Binder design against the PixA inclusion body protein

The target was the methionine-rich PixA inclusion body protein from Xenorhabdus: MRNIDIMLAVKAEEIMNDYGKLSKDINKPVLITPSILNKNYLRLLPEDDSVVCVDEELTLSIKANIGDMIRLNVRSLNIETTYSAALVKIEPMNVMRDGVVSMVSLPVVESVVRSVATVDMKNTVDVDINTMKDYHWMIKVNDLPSVDRISTMYYLSTIAIYRDKMLMGYIALESGLILDHTVMM

The starting design was a 90-residue minibinder: GELRPVTVRVPADGVSPDPEPTLRDLKGLAELESVEVRDGTLTITLRVHRPDRYTVKPTDRPVPNRVRVRLRDGDKYNLVPIEFRPRRRR

Co-folded model of the target and the binder:
């Protein structure tokens, strides 16, 4: 059983520059269209080739075994360093079509401790290590589809965007998850 | 061109009688005309350019010519992904 780590990098400043104003109601987030290739608001950085983005709407095909854990990490990616982003909700969407079943656990957030390395301004080889509280979302693989059947699980993910300590608002993205068999299947 | 209606039907399990629909359509394939829940069936009517050029059906595949009808039902979201597959030429 292994961990499959995925990073979502959010260009919070670019989103704010393009949208101007976001909803501050967590129940009415601004839906963005994640064209990873075209607008570059969102970057998905898989650790290995077991994770493939298969469409313009952030559908991921993940090669997994039953018992594997998908862990989603979130970072902000900005020129302006005072922007930050947090993934505050991941909600499974009910897909209205024949035969779709969930093959994964409900998403659960886990608290983690992250080491942050910085250089010393007087001597850059004197590295300072600091710790901070962080988080990731976890989804456990409970089942796999039949070899000849594609089944997409859809999620609505809500991301809070901050500038310093001020909530700028909420965005949402729709993403898909497809479980694929490993090479030896 | 002129838009013509196309209907798509799926089971309405878990959908309220009066859902709040929105259409997500990245390629401008359609406009949403109506959504109706009746007798356990969800009927979606789209207005489509050149509907004769497509097979329009629900899909679970990540295909390029796809729209998504999202139905808000309180704090839950129901989704109907719909493929616009070009008809084969001989």
């Amino acid at each position: 059983m292994r961990n499959i780590d995925i990073m979502l990098a959010v260009k919070a400043e670019e989103i704010m520059n393009d949208y101007g104003k976001l909803s501050k109601d967590i129940n009415k987030p601004v839906l963005i269209t994640p064209s990873i290739l075209n607008k570059n608001y969102l970057r998905l950085l898989p650790e290995d080739d077991s994770v493939v983005c298969v469409d313009e709407e952030l559908t991921l095909s993940i090669k997994a075994n039953i018992g594997d854990m998908i862990r989603l990490n979130v970072r902000s990616l900005n020129i302006e360093t005072t922007y930050s982003a947090a993934l505050v909700k991941i909600e499974p969407m009910n897909v209205m079509r024949d035969g779709v079943v969930s093959m994964v656990s409900l998403p659960v957030v886990e608290s983690v401790v992250r080491s942050v390395a910085t250089v010393d301004m007087k001597n850059t080889v004197d590295v300072d290590i600091n710790t901070m509280k962080d988080y990731h979302w976890m989804i456990k693989v409970n089942d796999l589809p039949s070899v000849d059947r594609i089944s997409t699980m859809y999620y609505l993910s809500t991301i809070a965007i901050y500038r310093d300590k001020m909530l700028m608002g909420y965005i949402a993205l729709e993403s898909g998850l497809i479980l694929d068999h490993t090479v030896m299947m | 061109g002129e838009l013509r209606p196309v209907t798509v039907r799926v089971p309405a399990d878990g959908v309220s009688p009066d859902p709040e629909p929105t259409l997500r359509d990245l390629k401008g394939l359609a406009e949403l005309e109506s959504v109706e829940v009746r007798d356990g069936t969800l009927t979606i009517t789209l207005r489509v350019h050149r509907p004769d050029r497509y097979t329009v059906k629900p899909t679970d595949r990540p295909v390029p010519n796809r729209v998504r009808v999202r139905l808000r039902d309180g704090d839950k979201y129901n989704l109907v992904p719909i493929e616009f597959r070009p008809r084969r030429r001989r």

All structures and binding outcomes described here were computed, not measured.

The first design changed binder Arg66 to Ile and Tyr77 to Arg. Per the model, the pair probably boosted affinity, and it became the current lead. On strand 6, Ile66 gave up a salt bridge to target Asp55 and a hydrogen bond to target Tyr154. On strand 7, Arg77 kept the backbone pairing with target Asn94 and added a salt bridge to target Glu91, despite the like charge of target Lys89 nearby. That new charge pair may have outweighed the losses.

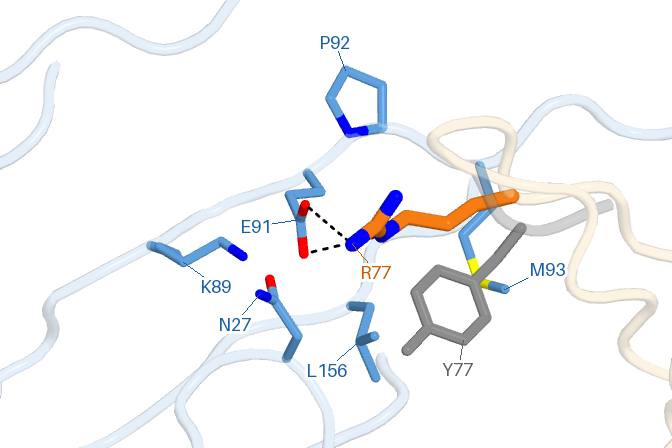
Binder Tyr77 to Arg, with the old side chain gray, the new one orange, and target residues including Lys89, Glu91 and Met93 blue. Each close-up shows one of several predicted models, with close polar atoms joined by dashes; a bond that most other predictions lack is treated as absent in the text.

For Ile66 to Tyr and Leu71 to Met, both on binder strand 6, the call was that predicted binding fell sharply. The old residues had only grazed target Tyr154 and Met96, respectively. The variant could not be placed reliably on the target, and such light contacts did not explain why.

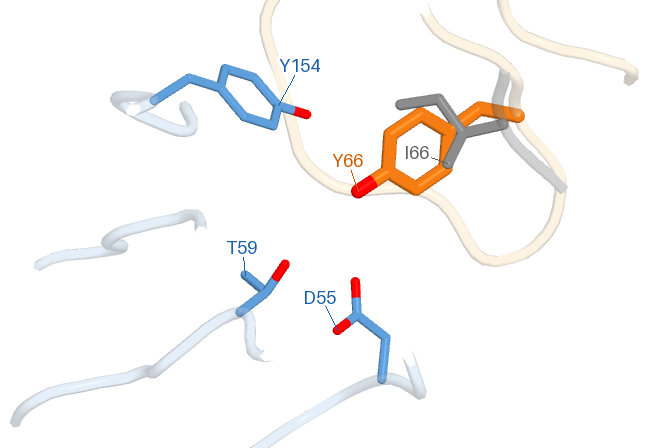
Binder Ile66 to Tyr, overlaid on the earlier pose beside target Asp55, Thr59 and Tyr154.

With Asp60 to Asn and Arg68 to Leu, the binder's modelled hold tightened, and both mutations were carried forward. In its loop, Asn60 lost the salt bridges to target Arg97 and Arg149 but kept the backbone bond to target Thr152. On strand 6, Leu68 stayed against target Tyr154 without the bridges to target Glu57 and Glu174, while binder Arg24 paired with the latter. The lost charge pairs were apparently dispensable, perhaps because water competes well for exposed charges.

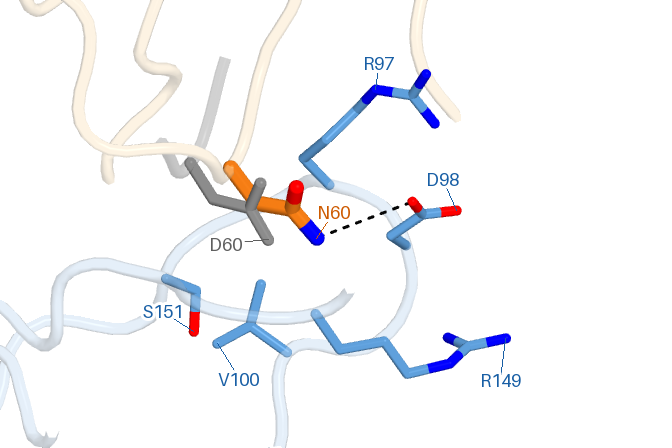
Binder Asp60 to Asn near target Arg97, Val100, Arg149 and Ser151.

Binder Gly28 to Glu with Asn78 to Ser probably lowered affinity greatly, according to the model, and no dependable pose emerged. Asn78 on strand 7 had hydrogen-bonded to target Asn94 and rested on target Met96, which a shorter serine might not reach. Gly28 had no lasting target contact, though its loop may have needed glycine's flexibility.

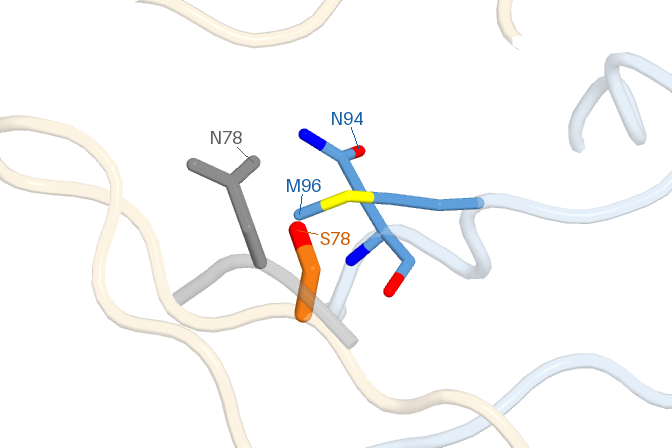
Binder Asn78 to Ser beside target Asn94 and Met96.

The call for binder Val10 to Thr and Pro62 to Ala was a steep drop in predicted binding. Val10 on strand 1 had brushed target Met96, and Pro62 had sat in a loop against target Ile150, Ser151 and Ile178. The variant's placement was uncertain, so neither mutation could be blamed individually.

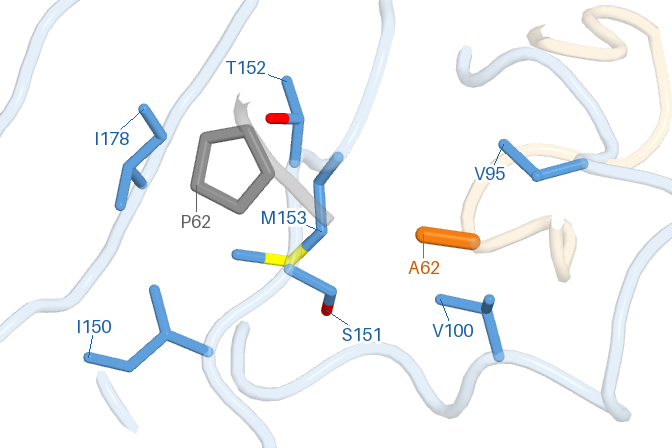
Binder Pro62 to Ala, overlaid on the earlier pose near target Ile150, Ser151 and Ile178.

With Arg24 to Pro and Asp75 to Gly, the binder's predicted hold loosened greatly, leaving no clear binding mode. Arg24 on strand 2 had made a salt bridge and a hydrogen bond with target Glu174, whereas loop residue Asp75 had no steady partner. Proline removed the charge and, lacking a backbone amide hydrogen, may also have disturbed the strand.

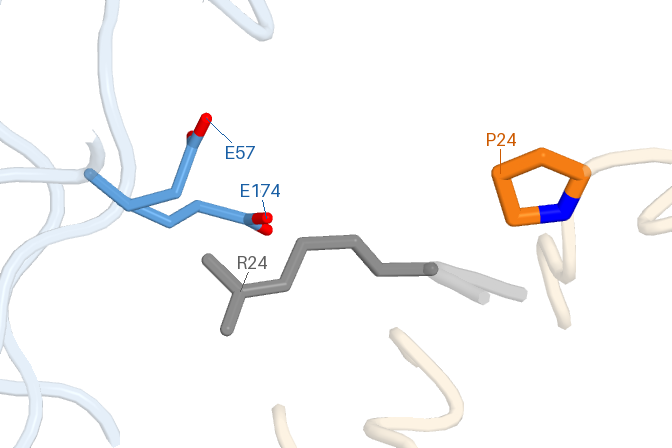
Binder Arg24 to Pro, overlaid on the earlier pose beside target Glu57 and Glu174.

Per the model, binder Asn60 to Gln and Val80 to Lys probably cut affinity severely. Asn60 had fitted against target Val100 and Ser151, and Val80 on strand 7 against target Met96. No trustworthy pose was found, but a longer amide could have crowded the loop, and a charged lysine would be an unlikely partner for methionine.

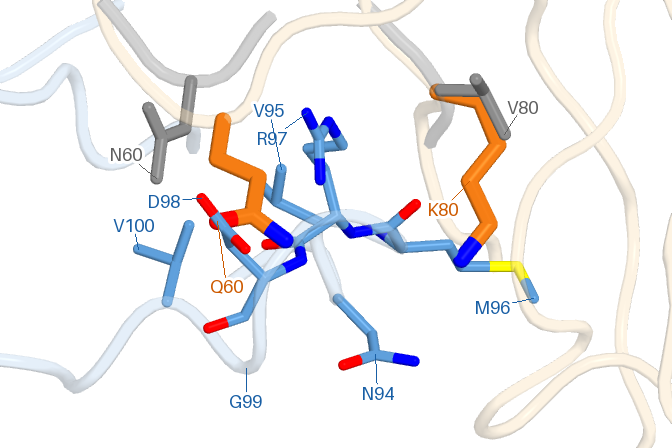
Binder Asn60 to Gln and Val80 to Lys, overlaid on the earlier pose along target Asn94 through Val100.

For binder Arg70 to Met and Leu79 to Lys, predicted binding was far down. Met70 on strand 6 lost the salt bridge to target Glu174. Leu79 on strand 7 had lain against target Met93 and Tyr154 while pairing with the backbone of target Asn94 and Met96. The binder now docked differently, with Lys79 meeting target Ile36 and Glu57, which suggested that a charge did not suit the original nonpolar site.

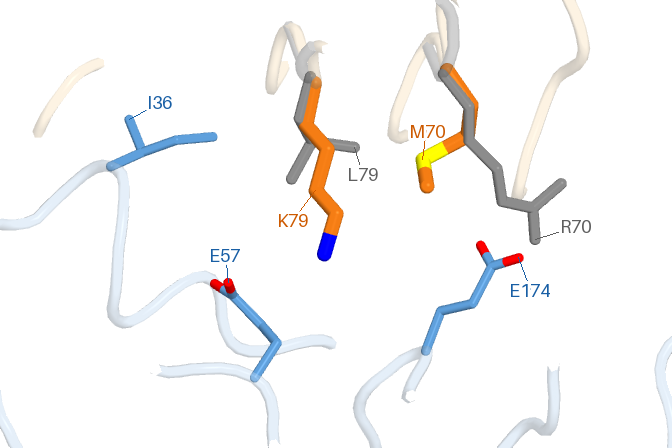
Binder Leu79 to Lys and Arg70 to Met near target Ile36, Glu57 and Glu174, with the old binder overlaid on the new pose.

With Asp25 to Asn and Ile66 to Val, the binder's computed hold became much looser, and its position was unresolved. Loop residue Asp25 had only skimmed target Ile36, as Ile66 had target Tyr154. The contacts did not account for so large an effect from conservative mutations.

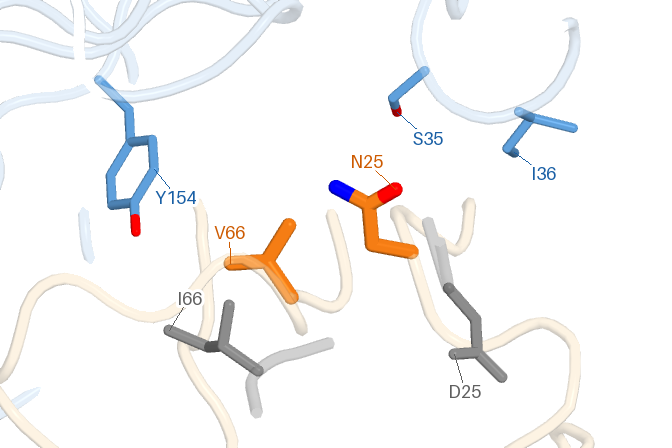
Binder Asp25 to Asn and Ile66 to Val, overlaid on the earlier pose near target Ser35, Ile36 and Tyr154.

Arg77 to Tyr and Pro81 to Ile, both on binder strand 7, probably lowered affinity a great deal in the model. Tyr77 kept the packing and backbone pairing but lost the salt bridge to target Glu91. Ile81 retained contact with target Val95 and also reached target Tyr154. The added packing apparently could not make up for losing the charge, proline's rigidity, or both.

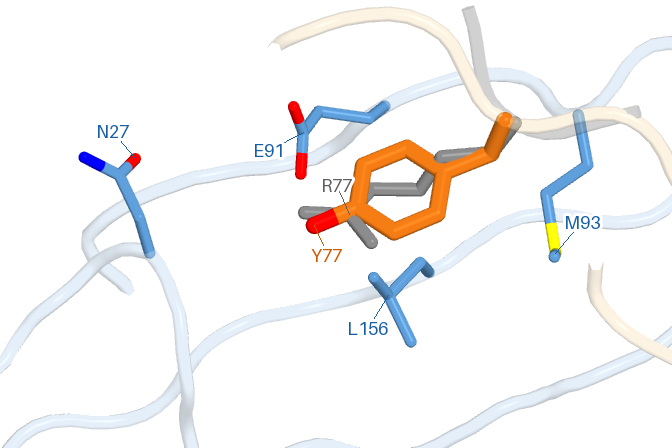
Binder Arg77 to Tyr among target Asn27, Glu91, Met93 and Leu156.

The call for binder Pro62 to Ala and Leu68 to Lys was a steep rise in predicted binding, and this design became the current lead. Ala62 kept proline's neighbours and added a backbone hydrogen bond to target Ile150, plausibly through the amide hydrogen that proline lacks. Lys68 still lay against target Tyr154 while forming a salt bridge with target Glu57.

The pose shifted as well. Binder Leu79 now paired with the backbone of target Met93 and Val95, and binder Val10 settled against target Met96. Since Ala62 had fared poorly alongside Thr10, its value seemed to depend on the rest of the binder.

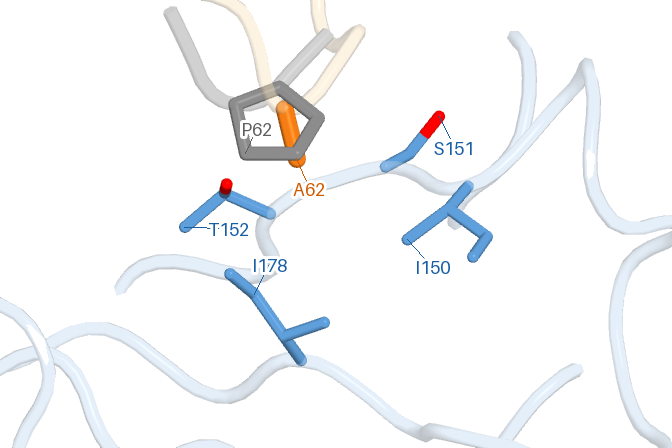
Binder Pro62 to Ala beside target Ile150, Ser151, Thr152 and Ile178.

With Val10 to Leu and Asn60 to Ile, the binder's expected hold weakened greatly, and no pose was convincing. In the current lead, Asn60 hydrogen-bonded to target Asn94 and to the backbone of target Met96 and Asp98, a role that isoleucine's side chain could not fill. The larger Leu10 may also have crowded target Met96.

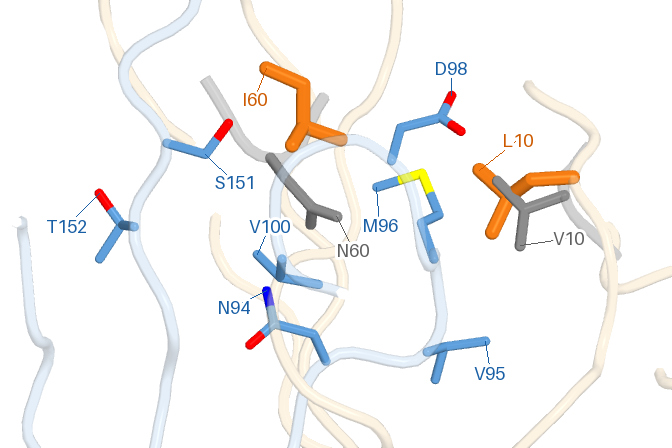
Binder Asn60 to Ile and Val10 to Leu, overlaid on the earlier pose near target Asn94, Met96 and Asp98.

Per the model, binder Ala62 to Leu and Pro81 to Trp probably reduced affinity sharply. Ala62 had nestled against target Ile150, Ser151 and Ile178, and Pro81 against target Met96 and Tyr154. The added bulk may have pushed the paired backbones apart, though there was no reliable pose to confirm it.

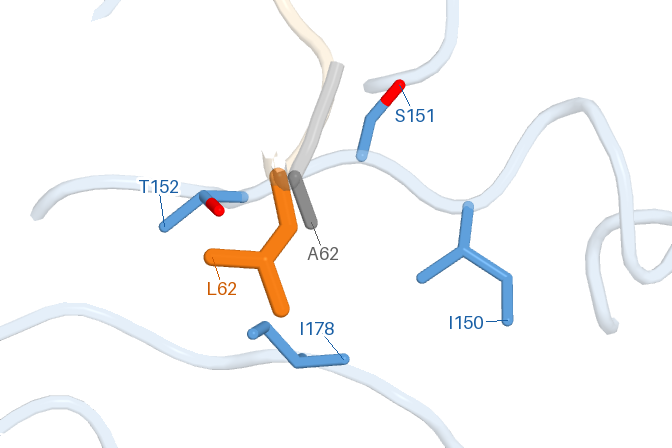
Binder Ala62 to Leu, overlaid on the earlier pose beside target Ile150, Ser151 and Ile178.

For binder Pro11 to Tyr and Arg61 to Lys, computed binding was down by a wide margin. Loop residue Arg61 had hydrogen-bonded to the backbone of target Asp148, which Lys61 merely brushed. Position 11 on strand 1 traded a faint contact with target Val95 for one with target Met96. The pose shifted and binder Asn60 lost its bond to target Asn94, so weaker anchoring of that loop was a plausible cause.

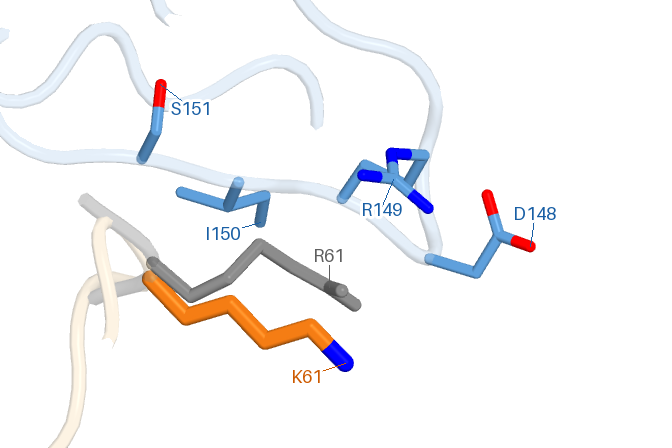
Binder Arg61 to Lys along target Asp148 through Ser151.

With Ala62 to Pro and Arg77 to Tyr, both returns to starting residues, the binder's modelled hold loosened greatly. Packing changed little, but Pro62 lost the hydrogen bond to the backbone of target Ile150, and Tyr77 the one to the backbone of target Asn27. This pointed to the value of those bonds without separating their contributions.

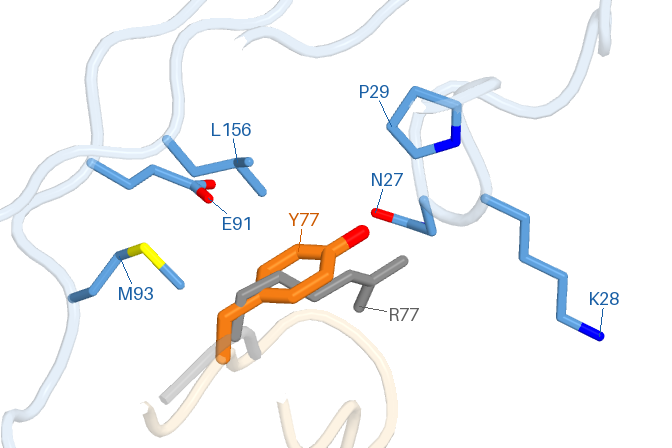
Binder Arg77 to Tyr near target Asn27, Glu91, Met93 and Leu156.

In the model, binder Ile66 to Phe and Leu71 to Asp probably lowered affinity drastically, with no settled placement. The old residues had made only glancing contact with target Tyr154 and Val95, respectively, which explained little. Aspartate is a poor strand former and may have unsettled the binder's own fold.

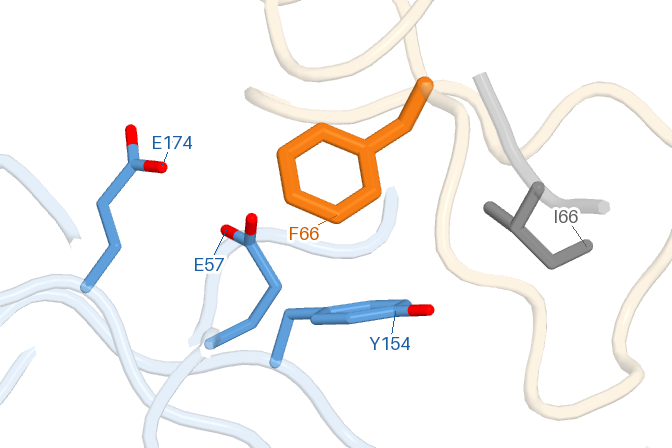
Binder Ile66 to Phe, overlaid on the earlier pose near target Glu57, Tyr154 and Glu174.

The call for binder Pro58 to Ile and Asn78 to Trp was a large fall in predicted binding. Pro58 on strand 5 had rested on target Met96, which Ile58 scarcely reached. Position 78 exchanged target Val95 for target Asn94 and Met96. The bulky indole may have driven the accompanying shift in pose, which cost binder Asn60 its bond to target Asn94.

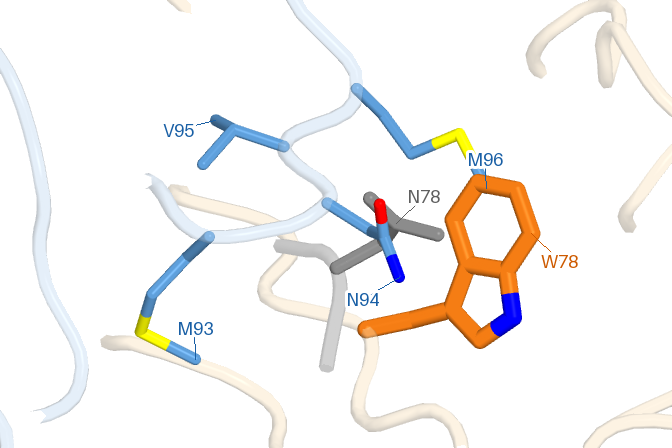
Binder Asn78 to Trp along target Met93 through Met96.

With Arg24 to Met and Leu26 to Ile, the binder's predicted hold was far looser. Arg24 had leaned on target Pro34 and formed a salt bridge with target Glu57, whereas Met24 only grazed target Glu174. Loop residue 26 touched target Glu57 in either form, making the loss of arginine the likelier cause.

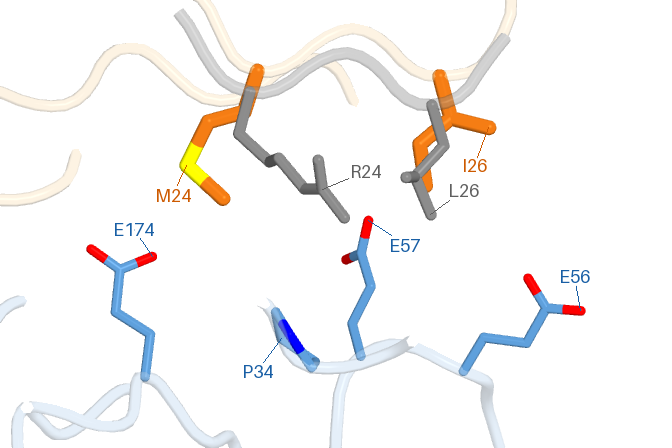
Binder Arg24 to Met and Leu26 to Ile near target Pro34, Glu57 and Glu174.

The best design overall carried Asp60 to Asn, Pro62 to Ala, Arg66 to Ile, Arg68 to Lys and Tyr77 to Arg. It was predicted to bind far better than the starting design, with a confidently modelled interface.

Its sequence was: GELRPVTVRVPADGVSPDPEPTLRDLKGLAELESVEVRDGTLTITLRVHRPDRYTVKPTNRAVPNIVKVRLRDGDKRNLVPIEFRPRRRR

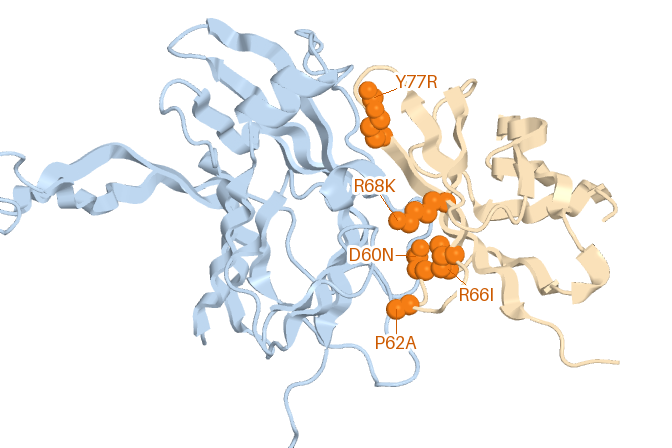
The whole final complex, with the target pale blue, the binder pale orange and the side chains that differ from the start as orange spheres.

The predictions favored a binder that paired backbones with the target in neighbouring regions. On strand 7, binder Leu79 bonded to target Met93 and Val95, while nonpolar binder residues Val10, Val15, Pro58, Val80 and Pro81 gathered around target Val95 and Met96. In the binder loop facing target Asp148 through Thr152, the preference was for a compact amide at 60, arginine at 61 and a small residue with a free backbone amide at 62. Around these, the predictions favored positive binder side chains: Arg24 and Lys68 toward target Glu57, Arg70 toward target Glu174, and Arg77 toward the backbone of target Asn27.

They disfavored designs with charge at binder positions 71, 79 or 80, added bulk at 10, 60, 62, 78 or 81, an aromatic ring at 66, or loss of arginine at 24, 61, 70 or 77. Every design changed a pair of residues, so these preferences described combinations more firmly than any single mutation.